The binder covers a patch of helices and loops on a DUF2384 domain-containing protein from Actinomycetes. This surface takes in the start of the target's chain, a stretch bearing two tryptophans and a proline-containing loop, and the final residues of the tail.

Target: MARSRQATENVRRALERDHGLLTEAEADALLGDQPRAGLVGVLRDGELRYPGFQCAGAGILSVMAPLLELARANGWDDSNVALWLFSPITSFGGSDRPMDHLDDAKALLAVAKDSFEAEW

Starting design, a 94-residue minibinder: GKKRKLGEVDVTVKRKGDDLDVEPELDDKQAKALAKKYKVKVKKLDFDLDAEAEAELDKNGRMFAFIQVEVTFKDGGKETTVTLSQYHKVAANQ

Folding the sequences together gives this model.
């Protein structure tokens, strides 16, 4: 029989461990004055932190803006999107995470649409 | 609760307040299909089914959950586990 557990803390810890959470100052240093639309932030100890996987070089990955637009249209906050990106999901044919597919915008957004539009 | 699909496994989702209970079902036909899909060798179909959910409320009281089903195929003394998972927004009491 299935049991409820403490939510998602292990996924949060893995996200922090594997990809780092940038502070506001670190994000400022990396991005400068670039628009922050499409940047996912999560709260850590009351402070906003930015998972580093969404950045490539000195910019935000271009898939992030449409991903967040789709999420918001379906009532998903940025923190839920961050957890989704880092959670293993079967939609990719195994235990891959959506974040492992950030280089395939078409496939990622198709899976995101199915995930965000469904309610269980 | 509502019945949902997680790959070949049916999952009934029941929300009780801030807790989430999930009950998996997998018949023999679908279990054989799952074994074939994940290239699990089975001489005699023998499996255990276990599901868990990790749920959290957001600041607006909406529930999101990581739901995982493990299907453990047994073949003699050897076990092979297939894990199916999703992260979903959970419907309010309906």
């Amino acid at each position: 029989m299935a049991r409820s557990r403490q939510a998602t803390e292990n996924v949060r810890r893995a996200l922090e461990r594997d990809h780092g959470l940038l502070t506001e100052a670190e994000a400022d240093a990396l991005l400068g004055d670039q628009p922050r639309a499409g940047l996912v932030g999560v709260l850590r100890d009351g402070e906003l932190r930015y998972p580093g996987f969404q950045c490539a070089g000195a910019g935000i990955l271009s898939v992030m803006a449409p991903l967040l637009e789709l999420a918001r249209a379906n009532g998903w906050d940025d923190s839920n999107v961050a957890l989704w990106l880092f959670s293993p999901i079967t939609s990719f044919g195994g235990s891959d995470r959506p974040m492992d597919h950030l280089d395939d915008a078409k496939a990622l957004l198709a899976v995101a649409k199915d995930s965000f539009e469904a309610e269980w | 609760g509502k019945k949902r699909k997680l790959g070949e496994v049916d999952v009934t989702v029941k929300r009780k307040g801030d807790d989430l209970d999930v009950e998996p079902e997998l018949d023999d036909k679908q279990a054989k299909a799952l074994a074939k899909k994940y290239k699990v060798k089975v001489k005699k179909l023998d499996f255990d089914l276990d599901a868990e959910a990790e749920a959290e409320l957001d600041k607006n009281g909406r529930m999101f959950a990581f739901i995982q089903v493990e299907v453990t195929f047994k073949d003699g003394g050897k076990e092979t586990t297939v894990t199916l998972s999703q992260y979903h927004k959970v419907a309010a009491n309906q």

All structures and binding outcomes here are computed, and none has been measured. Each candidate makes one or two swaps in the working design, the best binder so far. Residues belong to the binder unless identified as the target's.

## Candidate 1: Q86A

Q86, on strand 6, rests against the target's I89 and hydrogen-bonds to its S91. With Q86A, predicted binding stays about level. Alanine only grazes the target's P88 and I89, so the glutamine's contacts appear dispensable.

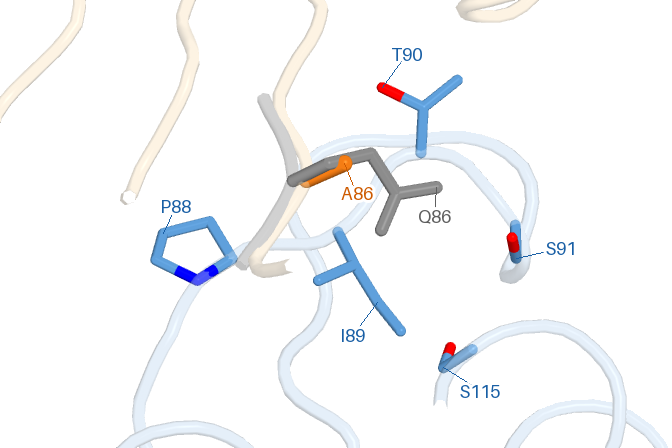
Q86A beside the target's P88, I89, T90 and S91, with the old side chain gray, the new one orange and target residues blue. Dashes in these pictures mark polar contacts in a single prediction; only those that persist from model to model count as bonds in the text.

## Candidate 2: A55W

A55, on strand 4, has no lasting target contact. After A55W, computed affinity is essentially retained. The large ring merely brushes the target's R3, S4, R5 and T8, probably burying too little surface to help.

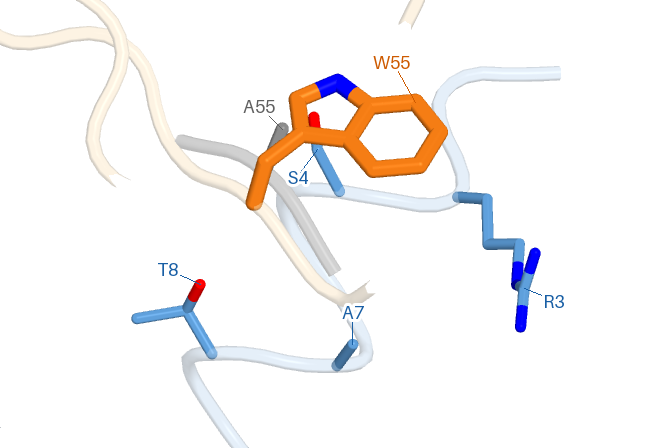
A55W with the target's R3, S4, A7 and T8.

## Candidate 3: E54G

E54, also on strand 4, lies against the target's A7. In the prediction, E54G seems not to matter. Glycine's backbone hydrogen-bonds to the target's S4 and T8, and F66 gains contact with the target's V11, perhaps offsetting the missing side chain.

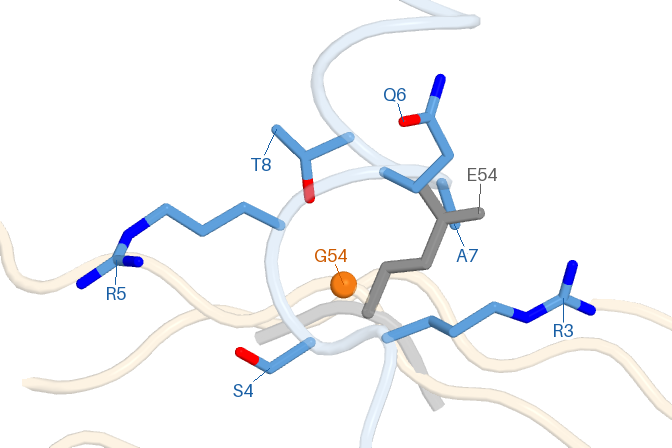
E54G with target residues R3 through T8.

## Candidate 4: H88V

H88, on strand 6, both packs against and hydrogen-bonds to the target's last residue, W120. The predicted interface with H88V is better, and this becomes the working design. Valine keeps the packing without the hydrogen bond. A compact, nonpolar side chain that favors strands plausibly suits the tryptophan better than a polar ring does.

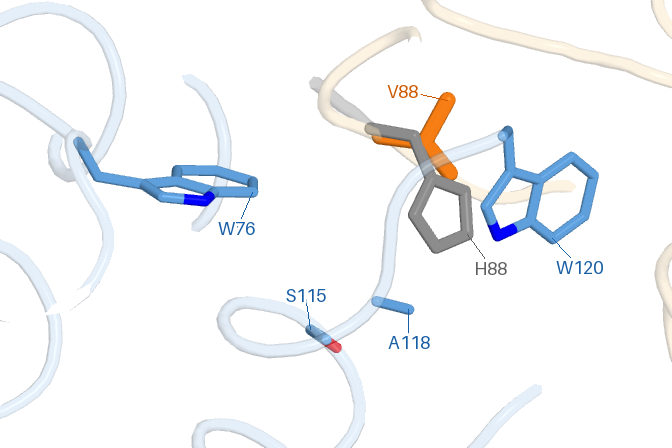
H88V with the target's W76, S115, A118 and W120.

## Candidate 5: R62Q

R62, on strand 5, hydrogen-bonds to the backbone of the target's G75. According to the model, R62Q leaves binding largely unaffected. Glutamine makes the same bond, suggesting that a neutral donor can replace the charged one.

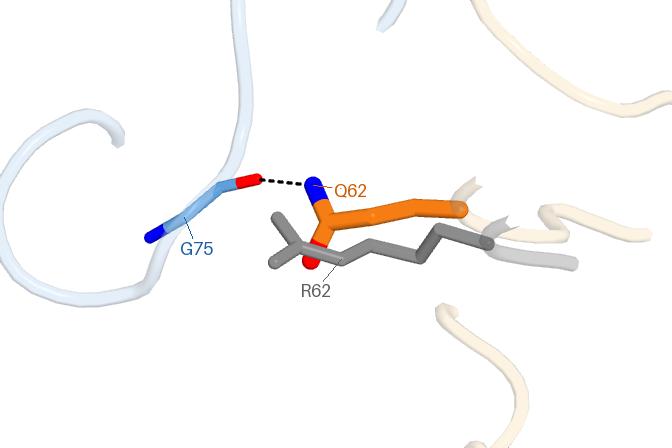
R62Q with the target's G75.

## Candidate 6: D21E and F66W

D21, on strand 3, sits clear of the target, while F66, on strand 5, leans on the target's S87 and P88. Binding after D21E and F66W is tentatively predicted to be unchanged. E21 stays clear, and W66 meets the target's A7 instead, apparently trading one contact patch for another.

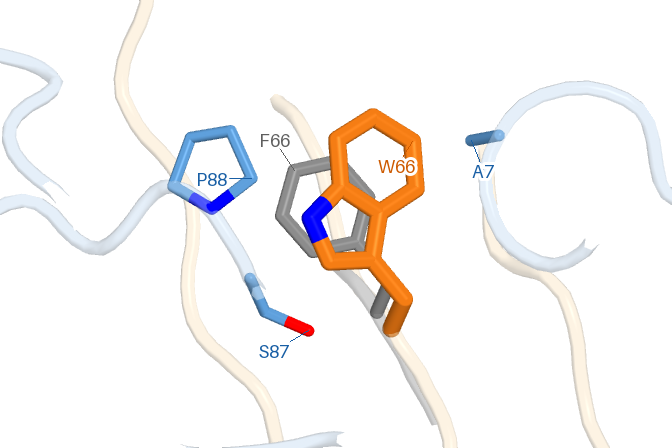
F66W with the target's A7, S87 and P88.

## Candidate 7: V88W

V88 nestles against the target's W120. With V88W, predicted binding deteriorates sharply. The new tryptophan still touches W120, so the contacts alone do not explain the drop. Since valine also outperforms histidine, this site probably has little room for a ring.

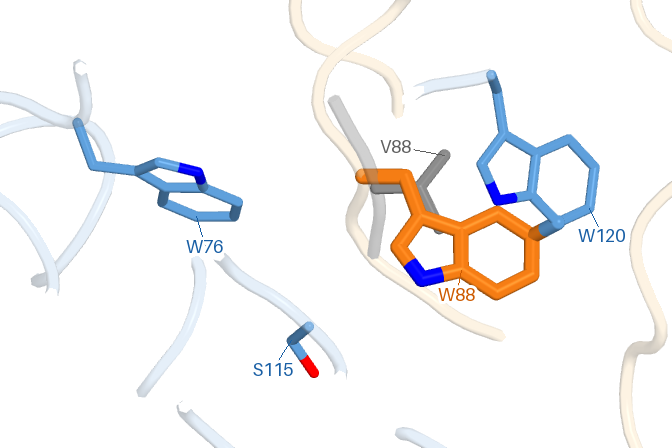
V88W with the target's W76, S115 and W120.

## Candidate 8: D19V

D19, on strand 3, makes no consistent contact with the target. After D19V, expected affinity matches the working design's closely. Valine finds no partner either, as expected of a position outside the interface.

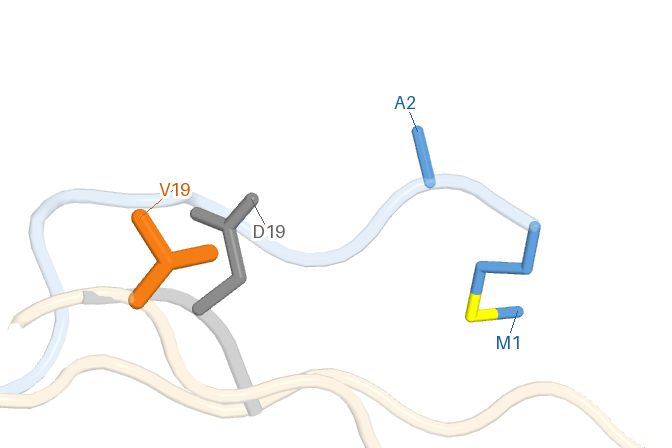
D19V with the target's M1 and A2.

## Candidate 9: K2N and D19F

Neither K2, on strand 1, nor D19 holds on to the target. In the model, K2N and D19F together seem to make little difference. N2 reaches the target's W120, V11 loses touch with it, and F19 remains unengaged. An added contact need not mean a better interface.

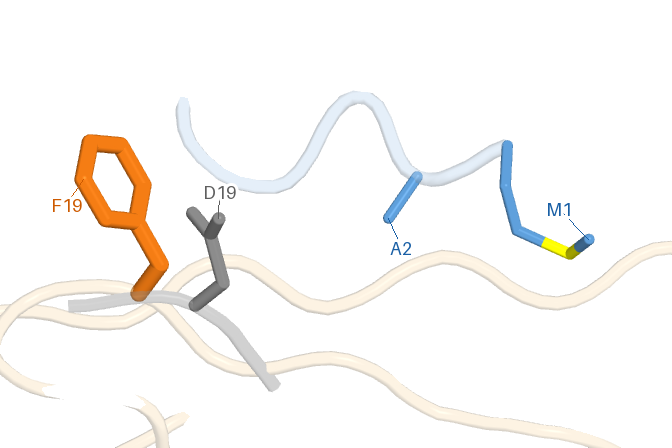
D19F with the target's M1 and A2.

## Candidate 10: K2V and S85P

K2 is free of the target. S85, on strand 6, hydrogen-bonds to the backbone of the target's P88 and uses its own backbone to bond with the target's T90. With K2V and S85P, the predicted interface is better, and both swaps join H88V in the working design.

V2 packs against the target's W120. P85 gives up the bond to P88 but keeps those to T90, and its ring fits against the target's P88, I89 and G94. Meanwhile, F66 moves from the target's P88 to its T8 and V11. Added nonpolar packing and proline's rigidity may both help, though neither swap is tested alone.

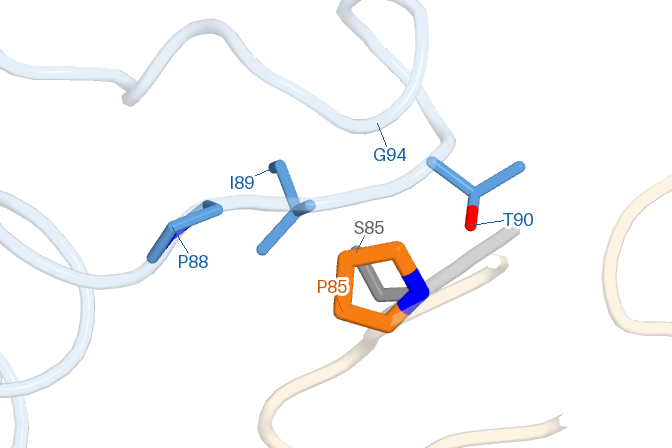
S85P with the target's P88, I89, T90 and G94.

## Candidate 11: K5Y and V90W

K5, on strand 1, and V90, in the loop after strand 6, each skim the target's W120. According to the model, K5Y with V90W decreases binding. Y5 stays marginal and W90 presses against W120, but Q86 loses its contact with W120, and K89 its packing on the target's E119. The added bulk may unsettle these neighbors.

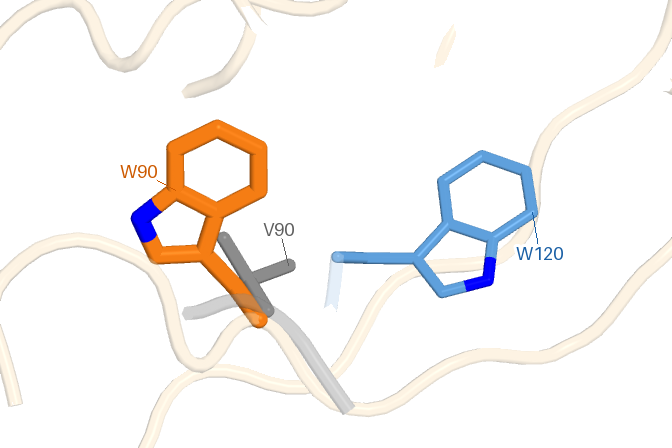
V90W with the target's W120.

## Candidate 12: K89R

K89, on strand 6, forms a salt bridge with the target's E119, lies along its W76 and E119, and hydrogen-bonds to the backbones of its N74 and W120. Binding after K89R is provisionally predicted to hold steady. Arginine preserves all of this and adds a bond to the backbone of the target's F116. Either long, positive side chain appears to serve.

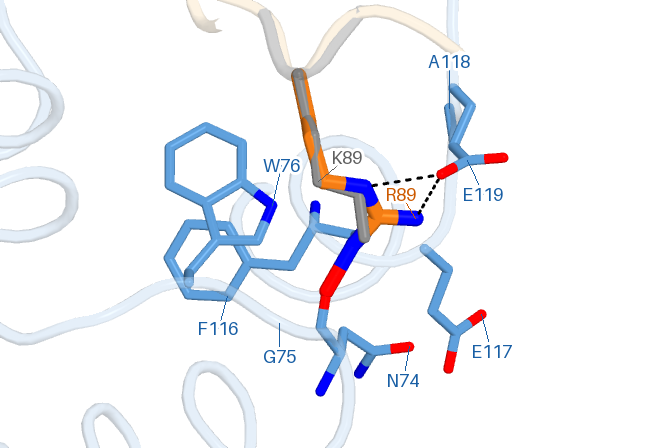
K89R with the target's N74, W76, F116 and E119.

## Candidate 13: Y87N

Y87, on strand 6, sits among the target's W76, N80, L83 and W84, and hydrogen-bonds to that N80. With Y87N, predicted binding falls steeply. Asparagine retains only the W84 contact and bonds to the target's S87. It is probably too small and polar to fill this largely hydrophobic pocket.

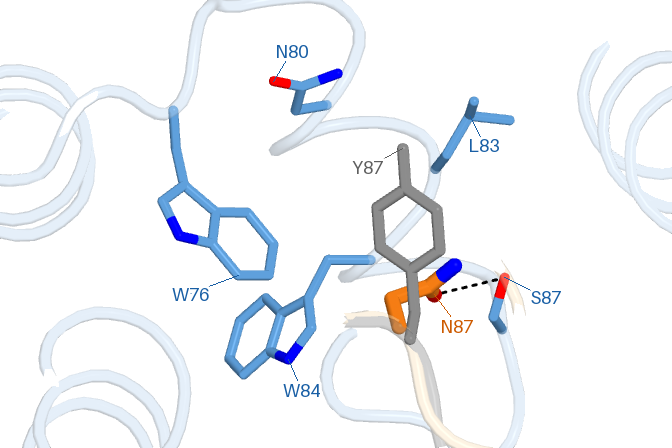
Y87N with the target's W76, N80, L83, W84 and S87.

## Candidate 14: F66W and P85S

F66 now covers the target's A7, T8 and V11, while P85 lies against its P88, I89 and G94. After F66W and P85S, computed affinity is diminished. Both new residues hydrogen-bond to the backbone of the target's P88, and W66 packs there too. However, the proline's packing disappears, and E54 loses contacts with the target's first residues. F66W caused no evident harm in candidate 6, which hints that proline matters without isolating it.

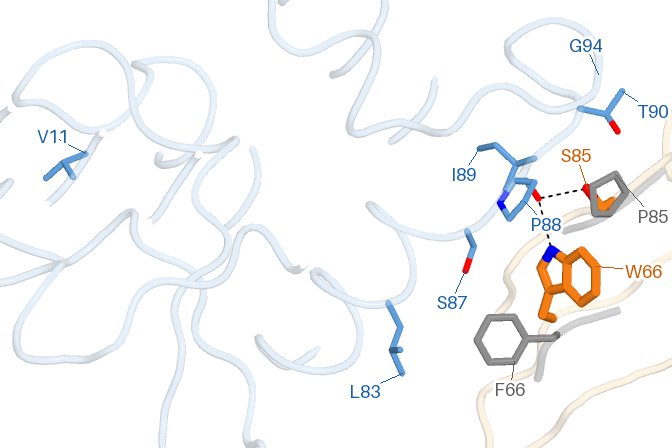
F66W and P85S with the target's V11, P88, I89, T90 and G94.

## Candidate 15: E54L and R62H

In the working design, E54 touches the target's S4, R5 and A7 and hydrogen-bonds to its Q6, A7 and T8. R62 bonds to the target's G75. In the prediction, E54L with R62H seems to hurt binding badly. The binder shifts position, L54 has no stable contact, and H62 scarcely reaches G75.

Leucine cannot offer side-chain hydrogen bonds, and histidine may be too short. Yet glycine at 54 and glutamine at 62 were tolerated earlier, so neither original side chain is shown to be essential, and the loss cannot be assigned to one swap.

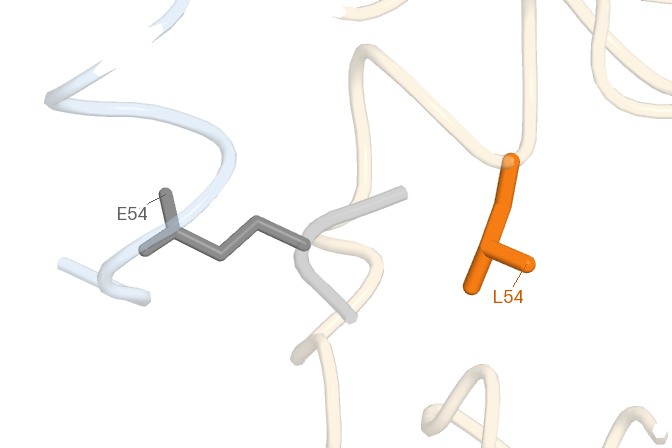
E54L, with the old binder laid onto the new pose and no target residue close enough to draw.

## Candidate 16: L6I and V90L

L6, on strand 1, contacts the target's T90 and W120, which V90 only just reaches. With L6I and V90L, the predicted interface is likely worse. I6 keeps both partners and L90 settles against W120, but V2 loses that tryptophan. As in candidate 11, crowding at position 90 is plausible, although a second swap again clouds the reading.

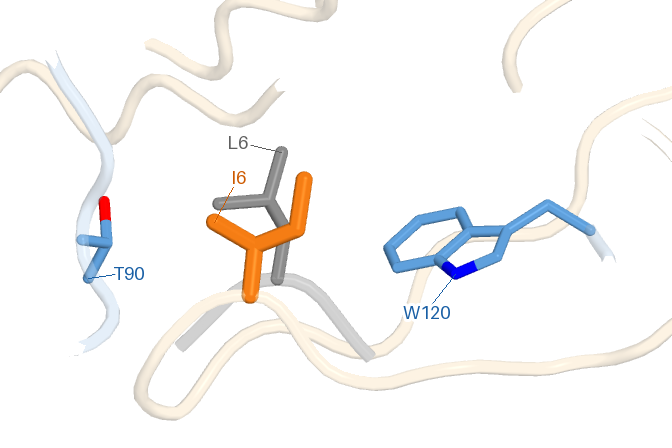
L6I with the target's T90 and W120.

## Candidate 17: R4K

R4, on strand 1, hydrogen-bonds to the backbone of the target's E119 and lies against its W120. According to the model, R4K leaves binding about the same. Lysine keeps the packing and drops the bond, which therefore seems to contribute little.

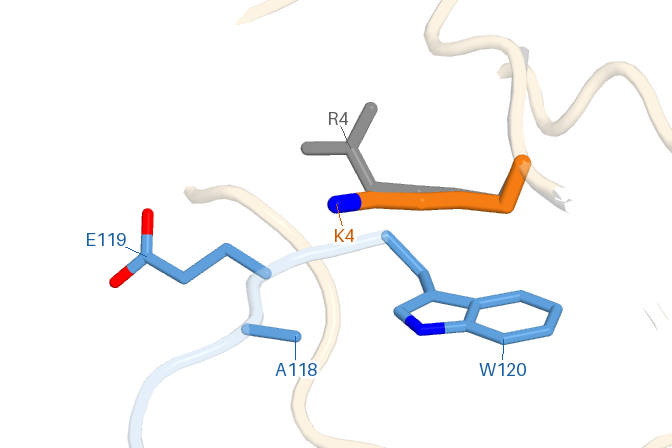
R4K with the target's A118, E119 and W120.

## What the target wants

The best design overall is candidate 10, carrying K2V, S85P and H88V. It is predicted to bind far better than the start, with a confidently modelled interface.

Final design: GVKRKLGEVDVTVKRKGDDLDVEPELDDKQAKALAKKYKVKVKKLDFDLDAEAEAELDKNGRMFAFIQVEVTFKDGGKETTVTLPQYVKVAANQ

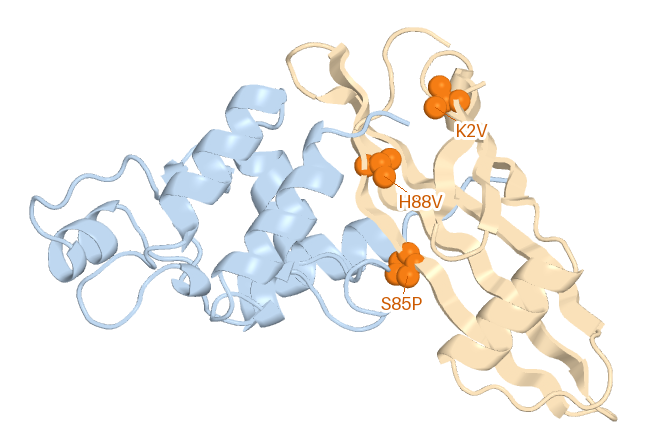
The final complex, with the target pale blue, the binder pale orange and side chains that differ from the start as orange spheres.

The predictions favor an interface centered on strand 6. Position 87 suits a large aromatic such as tyrosine, filling the pocket at the target's W76, N80, L83 and W84. Position 88 suits a compact, nonpolar valine against the target's W120, which V2, L6, V11, V13 and I67 also surround. Position 89 accepts lysine or arginine opposite the target's E119. Proline at 85, favored alongside valine at 2, packs against the target's P88 loop while keeping backbone bonds to its T90.

At the edges, the predictions support retaining a long hydrogen-bond donor at 62 and glutamate or glycine at 54. They argue most strongly against asparagine at 87, tryptophan at 88, and leucine at 54 combined with histidine at 62. More tentatively, they discourage anything bulkier than valine at 90.